# Reading a Charged Helical Face: A Nanobody Worked Example

How does a small binder hold a surface that is greasy in one place and charged in the next? That is the chemical problem here. The target is a bacterial DUF2442 domain-containing protein, and much of the site is helical: tryptophan and leucine side chains form nonpolar ground, while arginine, glutamate and histidine lie close by. A side chain that suits one patch may be useless a few ångströms away.

The binder is a nanobody, whose three CDR loops do most of the contacting. Every structure and every outcome below is the product of computation; nothing has been measured in a laboratory.

Target sequence: MNKKHFRINSVEPLPDYKLRISFADETTFELSLAEWIKTSRALSPLKDPELFAKARVGFAGASVEWVQDELDLAADNLRNLAVEQAGGIGHERIRNWLHETGLTLNQAADALGISRRMLIYYRDGEKPVPRHIWLACLGWEATRPKDPKLLPERIPSVQEYAAIHQS

Starting nanobody sequence: QVQLVESGGGLVRTGGSLRLSCAASGSISLNFNWKWYRQAPGLQREWIATIPFYGSIRYASSVEGRFTGSRENEETVYLYLNNLEPEDTAVYYCEVYDTFSGDGYWGQGTQVTVSS

Modelled complex:
Amino acid sequence: MNKKHFRINSVEPLPDYKLRISFADETTFELSLAEWIKTSRALSPLKDPELFAKARVGFAGASVEWVQDELDLAADNLRNLAVEQAGGIGHERIRNWLHETGLTLNQAADALGISRRMLIYYRDGEKPVPRHIWLACLGWEATRPKDPKLLPERIPSVQEYAAIHQS
Amino acid sequence: QVQLVESGGGLVRTGGSLRLSCAASGSISLNFNWKWYRQAPGLQREWIATIPFYGSIRYASSVEGRFTGSRENEETVYLYLNNLEPEDTAVYYCEVYDTFSGDGYWGQGTQVTVSS
Repeated sequence: MNKKHFRINSVEPLPDYKLRISFADETTFELSLAEWIKTSRALSPLKDPELFAKARVGFAGASVEWVQDELDLAADNLRNLAVEQAGGIGHERIRNWLHETGLTLNQAADALGISRRMLIYYRDGEKPVPRHIWLACLGWEATRPKDPKLLPERIPSVQEYAAIHQS
Repeated sequence: QVQLVESGGGLVRTGGSLRLSCAASGSISLNFNWKWYRQAPGLQREWIATIPFYGSIRYASSVEGRFTGSRENEETVYLYLNNLEPEDTAVYYCEVYDTFSGDGYWGQGTQVTVSS
């Protein structure tokens, strides 16, 4: 069963390879597929505006489709793209960060100073990822503690942090 | 099923440059994120770059400014290695990673050796 934030209620194709999508969690986004269409051979047929205009909600709201079973985009990927284009931090950044670091969920939650449950909410796209959580992910990578559970004995000031990484 | 082949490694002097490539065959999903890792002898595998299906490429701080990734198409990505140092000596791997399934597919790796 797909979660409300990954279930599409409606899709409206717009000019210039844009879509207006509403999700079952009562959110609505306007997003652009232009870059995906430009860079993907599989999506290149969507350059045809007549085909692009045929966008519809796929089975159970799990996708936007143009050609049934042949040309569609998954709702979770579209949600992530929409959140990112709106200036937010998509859940895929958290999933990628966990994979890139190799941290277990417990280690990652400890490293970020949040509960395991809250980390799962961010990872799964159920709650918006706060800017400070993403900055903490970047900060962890920049310092790469030898024990991934630990921060430095003292959290450095902005000035101290900048000096460690000499820009 | 996805098969990945890295290429472009070799021996280069300090300060040199290389272009690595990763080519995929088999079933390719648009949901996959492409990643570059490296592993020096006796060390743990180190993440280098993530080339997402959409959005900006991210780099590990150890290589930012020196390494540049790019996506040629949904089947091929590159990693440009510039200003190479002996510490960059490693086997470089690409991975195609699906953030929802958690499945990852790895290539065999390509050796990069940087001499002083």

Residues are numbered sequentially along each chain, not by an antibody scheme. In the starting model, the binder's Lys35 and Arg58 both pair with the target's acidic Glu100, while its Tyr54 lies against the target's Trp36 and Leu81. Each variant is compared with the reference, meaning the best design so far.

## From the CDR3 tip to the tryptophan patch

Problem: Thr99 sits in CDR3 of the starting design, the first reference. What does the mutation Thr99Pro do?

Solution: The variant is expected to be a much weaker binder, so the reference stays. Thr99 makes only slight contact with the target's Glu92, Arg95 and Asn96, and the model finds no dependable placement for Pro99. Proline's rigid ring may not suit this loop.

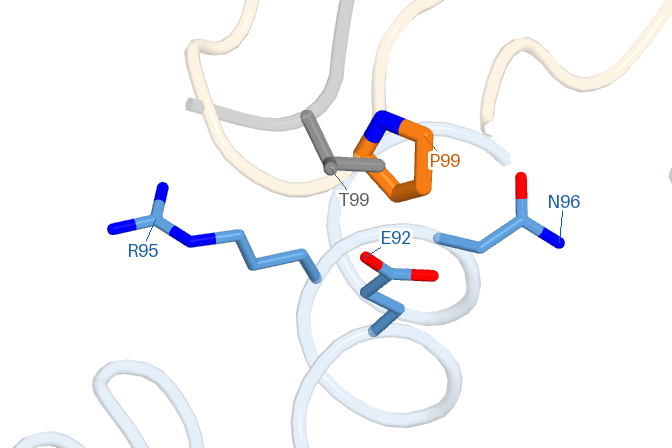
Thr99Pro beside the target's Glu92, Arg95 and Asn96, with the old side chain in gray, the new one in orange and target residues in blue. Here and below, any dashes link polar atoms that lie close in one sampled model; the text counts only contacts that most of the models share.

Problem: Tyr54 is in CDR2. What follows from Tyr54Phe, which removes only a hydroxyl group?

Solution: Predicted affinity is much higher, and the variant becomes the reference. Tyr54 touches the target's Trp36 and Leu81; Phe54 keeps Trp36 and meets Ser40 instead of Leu81. The whole pose shifts, and binder residues Asn33 and Ser61 gain contacts with the target's Asn96, Glu141 and Ala142. A fully nonpolar ring may sit more easily against Trp36, though the shift could matter as much.

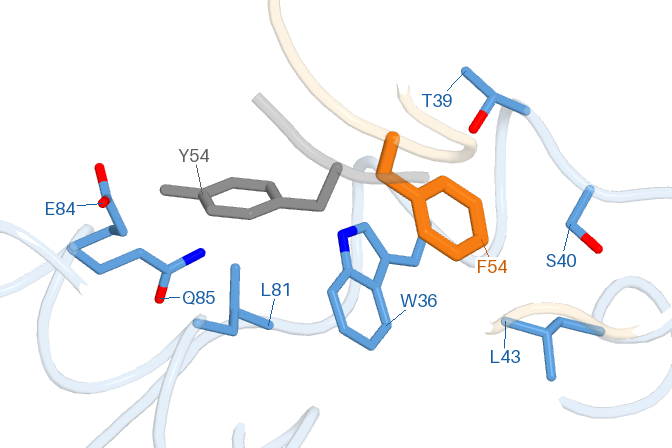
Tyr54Phe near the target's Trp36, Ser40, Leu43 and Leu81.

Problem: Asn31 lies in CDR1. How does Asn31Lys, which brings in a positive charge, compare?

Solution: This variant comes out ahead in the prediction and is the new reference. The contacts do not explain why. Asn31 hydrogen-bonds to the target's Asn77, whereas Lys31 only grazes it. Elsewhere, the binder's Phe54 loses its contact with Ser40, and its Glu74 loses a salt bridge with Arg41.

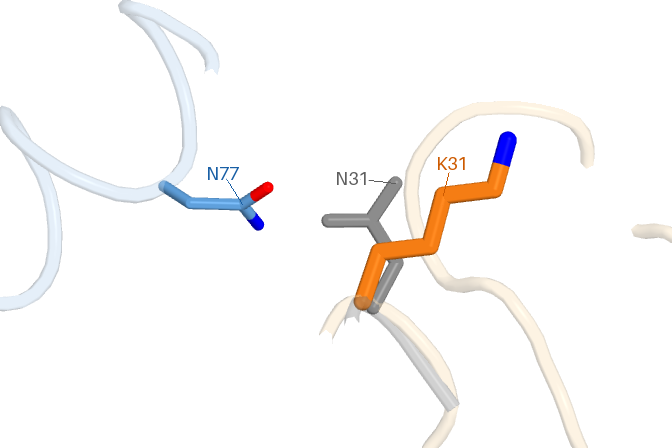
Asn31Lys beside the target's Asn77.

## Across the three loops

Problem: Two mutations now arrive together: Leu30Val in CDR1 and Tyr97Asn in CDR3. Does the smaller, more polar pair hold up?

Solution: No; the variant falls far behind in the prediction and the reference is kept. Leu30 rests on the target's Ser40 and Leu43, and Tyr97 on its His99. Neither replacement can be placed with confidence. Both offer less nonpolar surface, which may hurt, but the pair cannot show which change matters more.

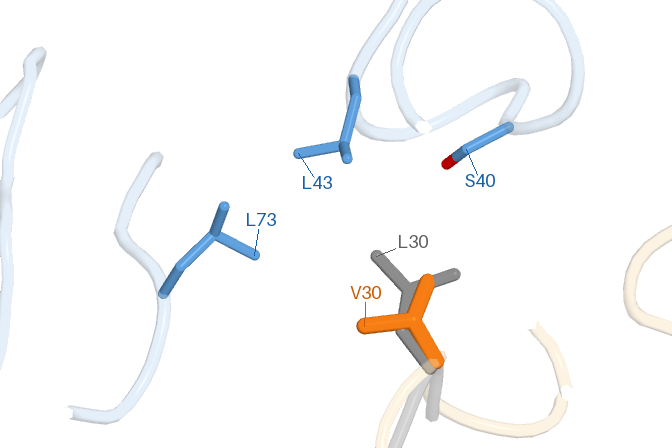
Leu30Val, laid onto the reference's pose, near the target's Ser40, Leu43 and Leu73.

Problem: Consider Arg58Phe in CDR2 together with Phe100Tyr in CDR3. What becomes of binding when one residue gives up a charge and the other gains a hydroxyl?

Solution: Predicted affinity decreases sharply, and the reference does not change. Arg58 forms a salt bridge with the target's Glu100 and lies against Trp134; Phe100 touches Asp76. The model settles on no position for either new side chain. Phenylalanine cannot replace the charge facing Glu100, a likely part of the loss, though the two effects stay entangled.

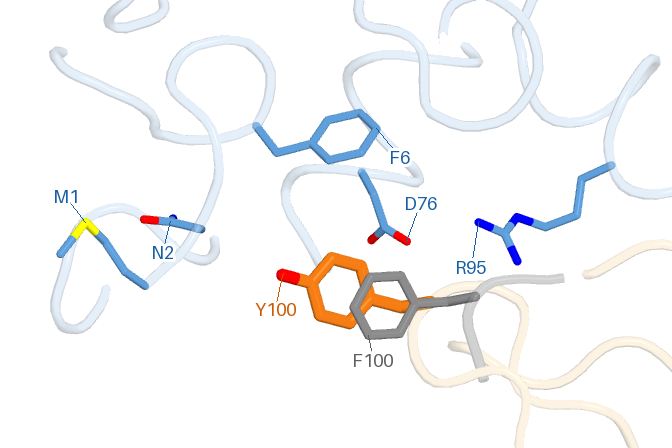
Phe100Tyr near the target's Met1, Asn2, Phe6, Asp76 and Arg95.

Problem: Position 54 returns, now carrying phenylalanine. What does Phe54Pro do?

Solution: It is expected to be a far weaker binder, and Phe54 remains in the reference. Phe54 packs against the target's Trp36, while Pro54 has no reliable modelled position. Proline has no aromatic ring to offer the tryptophan, which probably costs it here.

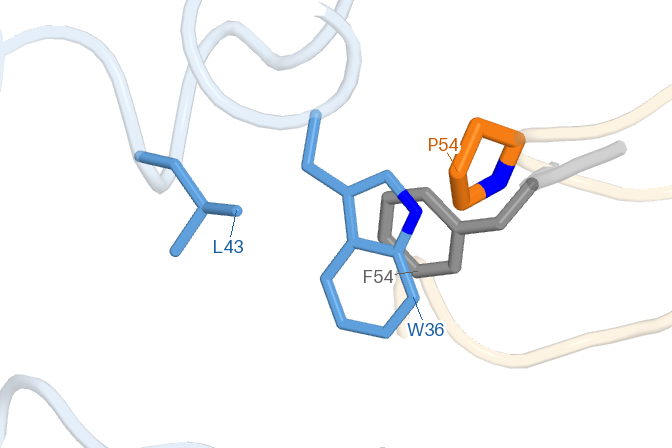
Phe54Pro, laid onto the reference's pose, beside the target's Trp36 and Leu43.

## Around His99 and Glu100

Problem: Tyr97His and Thr99Ser are both conservative on paper, and both fall in CDR3. Is the loop tolerant of them?

Solution: Not according to the model: predicted affinity is much lower, and the reference stands. His97 still touches the target's His99, and Ser99 still touches Arg95, but the backbone hydrogen bond from position 99 to Arg95 disappears. The pose also moves, costing the binder's Lys35 its packing on Glu100 and Ser61 its contacts with Glu141 and Ala142. These scattered losses may add up; no single mutation can be blamed.

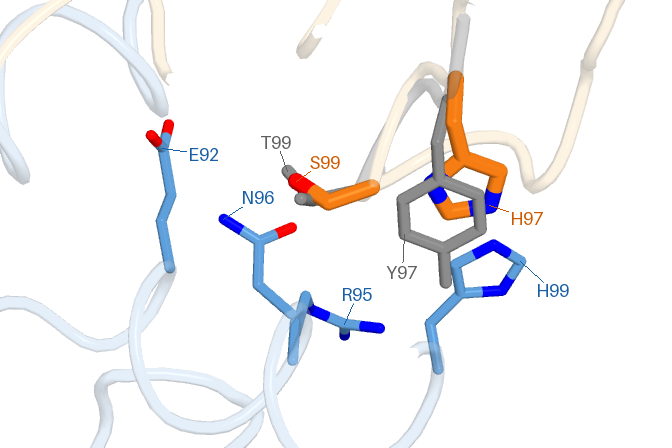
Thr99Ser and Tyr97His near the target's Glu92, Arg95, Asn96 and His99.

Problem: Glu95 is another CDR3 residue. What if Glu95Met trades its charge for a flexible, nonpolar chain?

Solution: The variant comes out far behind in the prediction, so Glu95 is retained. Glu95 both hydrogen-bonds to and packs against the target's His99; Met95 has no trustworthy placement. Methionine is uncharged and a poor hydrogen-bonding partner, so it is an unlikely substitute beside a histidine.

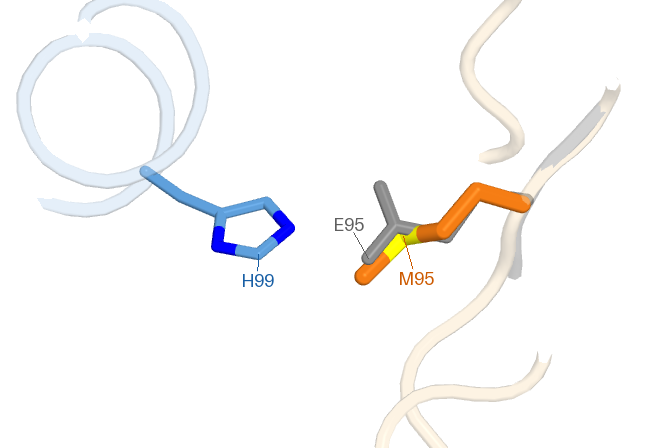
Glu95Met, laid onto the reference's pose, beside the target's His99.

Problem: Next come Asn33Glu in CDR1 and Glu95Ser in CDR3. Can a negative charge be added at one site and removed at the other?

Solution: The computed answer is a large drop in affinity, with no change of reference. Asn33 hydrogen-bonds to the target's Asn96, and Glu95 engages His99 as before. Neither new residue is placed confidently. Glu33 may be unwelcome on a helix that also carries the acidic Glu92, but the pair leaves each share unknown.

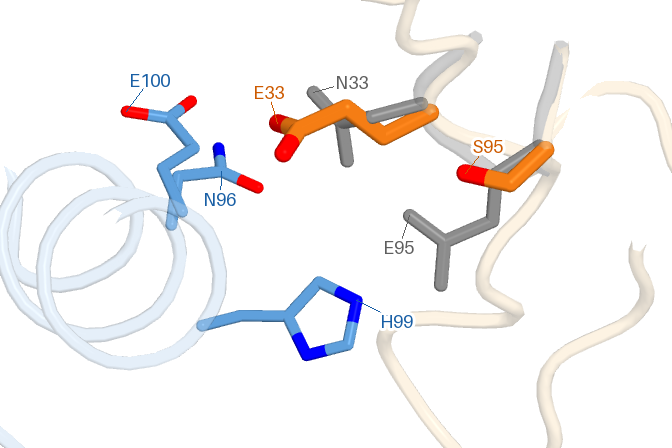
Asn33Glu and Glu95Ser, laid onto the reference's pose, near the target's Asn96, His99 and Glu100.

Problem: Thr50Val in CDR2 is joined by Tyr97Leu in CDR3. Do two more nonpolar side chains help?

Solution: They are expected to make a much weaker binder, and the reference holds. Thr50 hydrogen-bonds to the target's Glu100, and Tyr97 packs on His99; the model gives no firm position for Val50 or Leu97. Valine's side chain cannot hydrogen-bond to Glu100, one plausible cost among two changes.

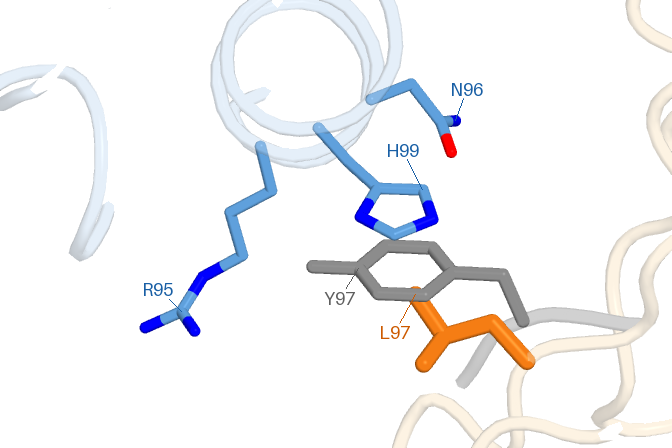
Tyr97Leu, laid onto the reference's pose, near the target's Arg95, Asn96 and His99.

## Where CDR1 meets CDR2

Problem: Asn33Tyr in CDR1 and Phe54Trp in CDR2 both enlarge the side chain. Is there room for the extra aromatic surface?

Solution: Predicted affinity increases, and this variant becomes the reference. Asn33's hydrogen bond to the target's Asn96 gives way to a Tyr33 that hydrogen-bonds to Glu92 and packs on both Glu92 and Asn96. Trp54 keeps Trp36 and adds Leu81. The broader aromatic contact probably helps, but the gain belongs to the pair.

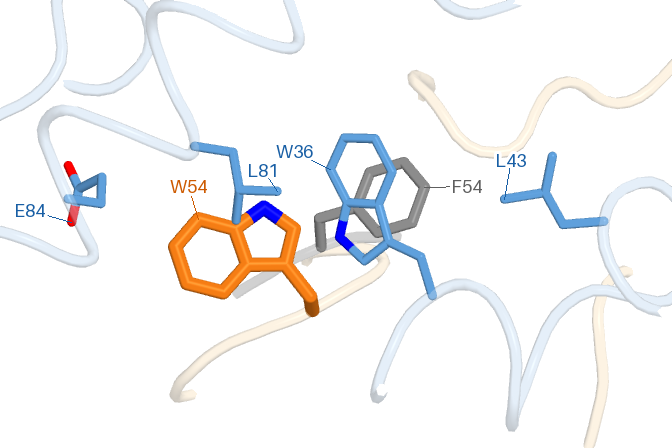
Phe54Trp near the target's Trp36, Leu43, Leu81 and Glu84.

Problem: Leu30Met in CDR1 now comes with Arg58Phe in CDR2. How does this pair fare in the updated reference?

Solution: Far worse in the prediction; the reference is unchanged. Leu30 packs on the target's Trp36, Leu43 and Leu73, while Arg58 still holds Glu100 and Trp134. Neither replacement has a confident position. Losing the charge opposite Glu100 is again a likely cost, yet Leu30Met cannot be judged separately.

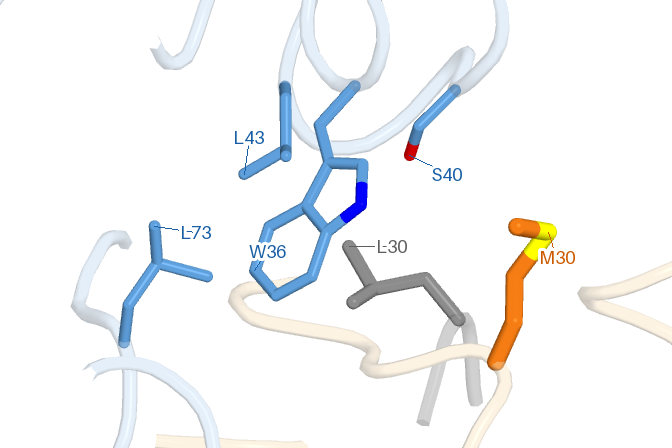
Leu30Met near the target's Trp36, Ser40, Leu43 and Leu73.

Problem: Tyr97Leu comes back, this time alone. What does it do without a partner?

Solution: It is expected to bind much more weakly, so Tyr97 stays. Leu97 still packs on the target's His99, so contact alone is not enough; the missing aromatic ring may be what counts. Farther off, the binder's Ser61 loses Glu141 and Ala142, and its Glu74 exchanges a salt bridge with Arg41 for a hydrogen bond to the backbone of Ala42.

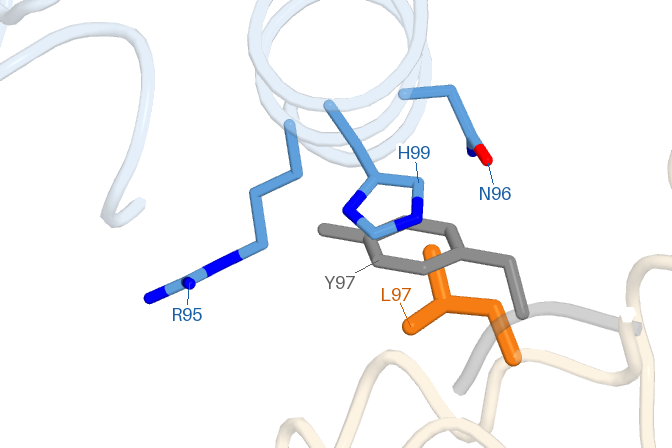
Tyr97Leu near the target's Arg95, Asn96 and His99.

Problem: Tyr33 can be enlarged once more. Does Tyr33Trp improve on it?

Solution: The variant lands far behind in the prediction, and Tyr33 is kept. Trp33 retains the contacts with the target's Glu92 and Asn96, so the change shows up in its neighbours: the binder's Leu30 leaves Trp36, and its Phe53 leaves Thr39 and Ser40. The bulkier ring may crowd this region.

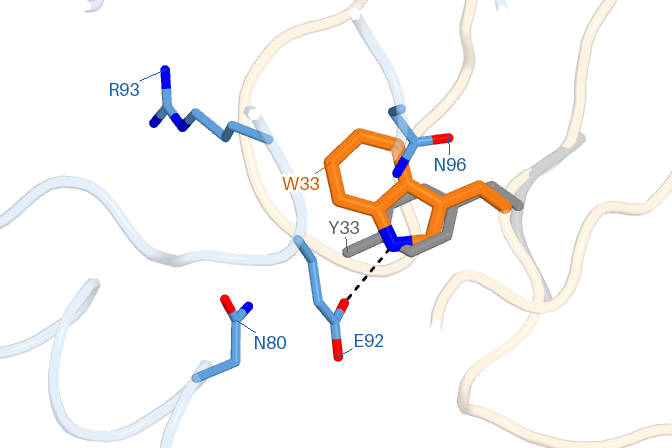
Tyr33Trp near the target's Asn80, Glu92, Arg93 and Asn96.

Problem: What does Leu30Asn do, placing a polar amide in CDR1?

Solution: Predicted affinity is much lower, and the reference remains. Leu30 packs on the target's Trp36, Leu43 and Leu73, whereas Asn30 has no settled position. A polar side chain is probably a poor match for such nonpolar neighbours.

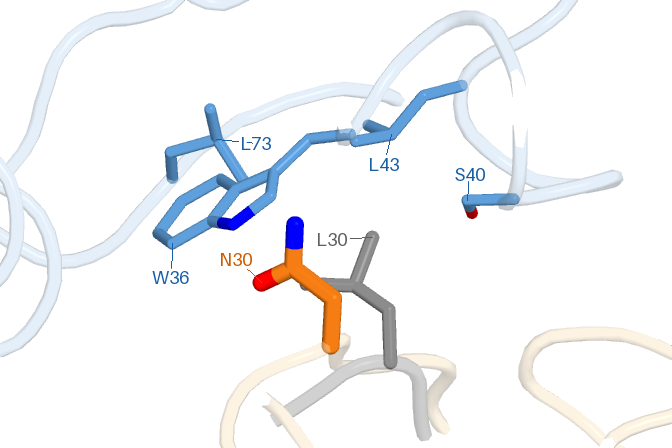
Leu30Asn near the target's Trp36, Ser40, Leu43 and Leu73.

Problem: Finally, Leu30Ile is paired with Phe32Met, both in CDR1. What does this reshaping of nonpolar side chains bring?

Solution: The variant is expected to be a stronger binder and becomes the reference. The contacts explain this only in part. Ile30 keeps Trp36 but not Leu43 or Leu73, and position 32 has no steady target contact before or after. The binder's Ser27 does gain a hydrogen bond to the target's Arg41, but neither mutation can claim the improvement.

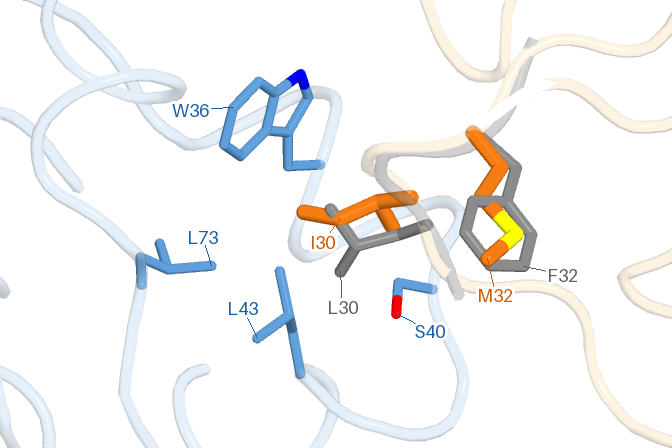
Leu30Ile and Phe32Met near the target's Trp36, Ser40, Leu43 and Leu73.

## The best design

That last variant is the best of the series, with a predicted affinity far above that of the starting design. It carries Leu30Ile, Asn31Lys, Phe32Met, Asn33Tyr and Tyr54Trp.

Best nanobody sequence: QVQLVESGGGLVRTGGSLRLSCAASGSISIKMYWKWYRQAPGLQREWIATIPFWGSIRYASSVEGRFTGSRENEETVYLYLNNLEPEDTAVYYCEVYDTFSGDGYWGQGTQVTVSS

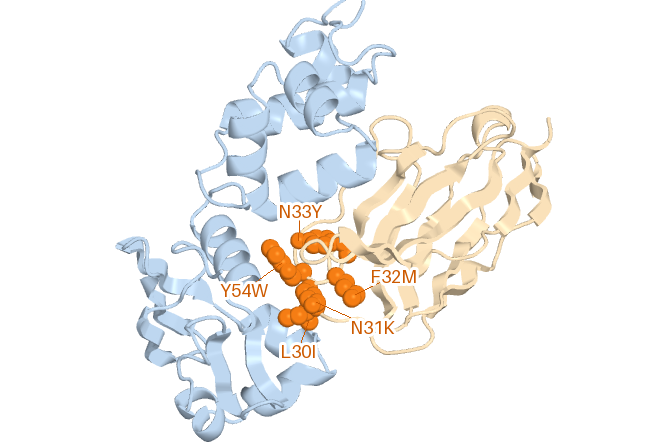
The whole final complex, with the target in pale blue, the binder in pale orange and the side chains that differ from the start as orange spheres.

## What this target wants from a binder

The predictions favor a large aromatic side chain at binder position 54, against the target's Trp36 and Leu81; proline there is strongly disfavored. Position 30 should be nonpolar. Leucine and isoleucine both serve, asparagine does not, and valine and methionine are unresolved because they were tried only in company.

Tyrosine looks well suited to position 33, beside Glu92 and Asn96, though it arrived with Trp54. Tryptophan is predicted to be too much there. Lysine at position 31 is favored for reasons the contacts leave open.

Facing His99, the predictions favor keeping Tyr97 and Glu95: leucine at 97 and methionine at 95 each fail alone. Nearby, Thr99 is best left in place, with proline clearly disfavored and serine tested only alongside another change.

Around Glu100, the model relies on Lys35, Thr50 and Arg58, a mix of positive charge and hydrogen bonding. Lys35 was never varied, and the losses at 50 and 58 came only in pairs, so keeping them is sensible rather than proven. Above all, avoid giving up charge beside Glu100 and His99, or aromatic surface beside Trp36.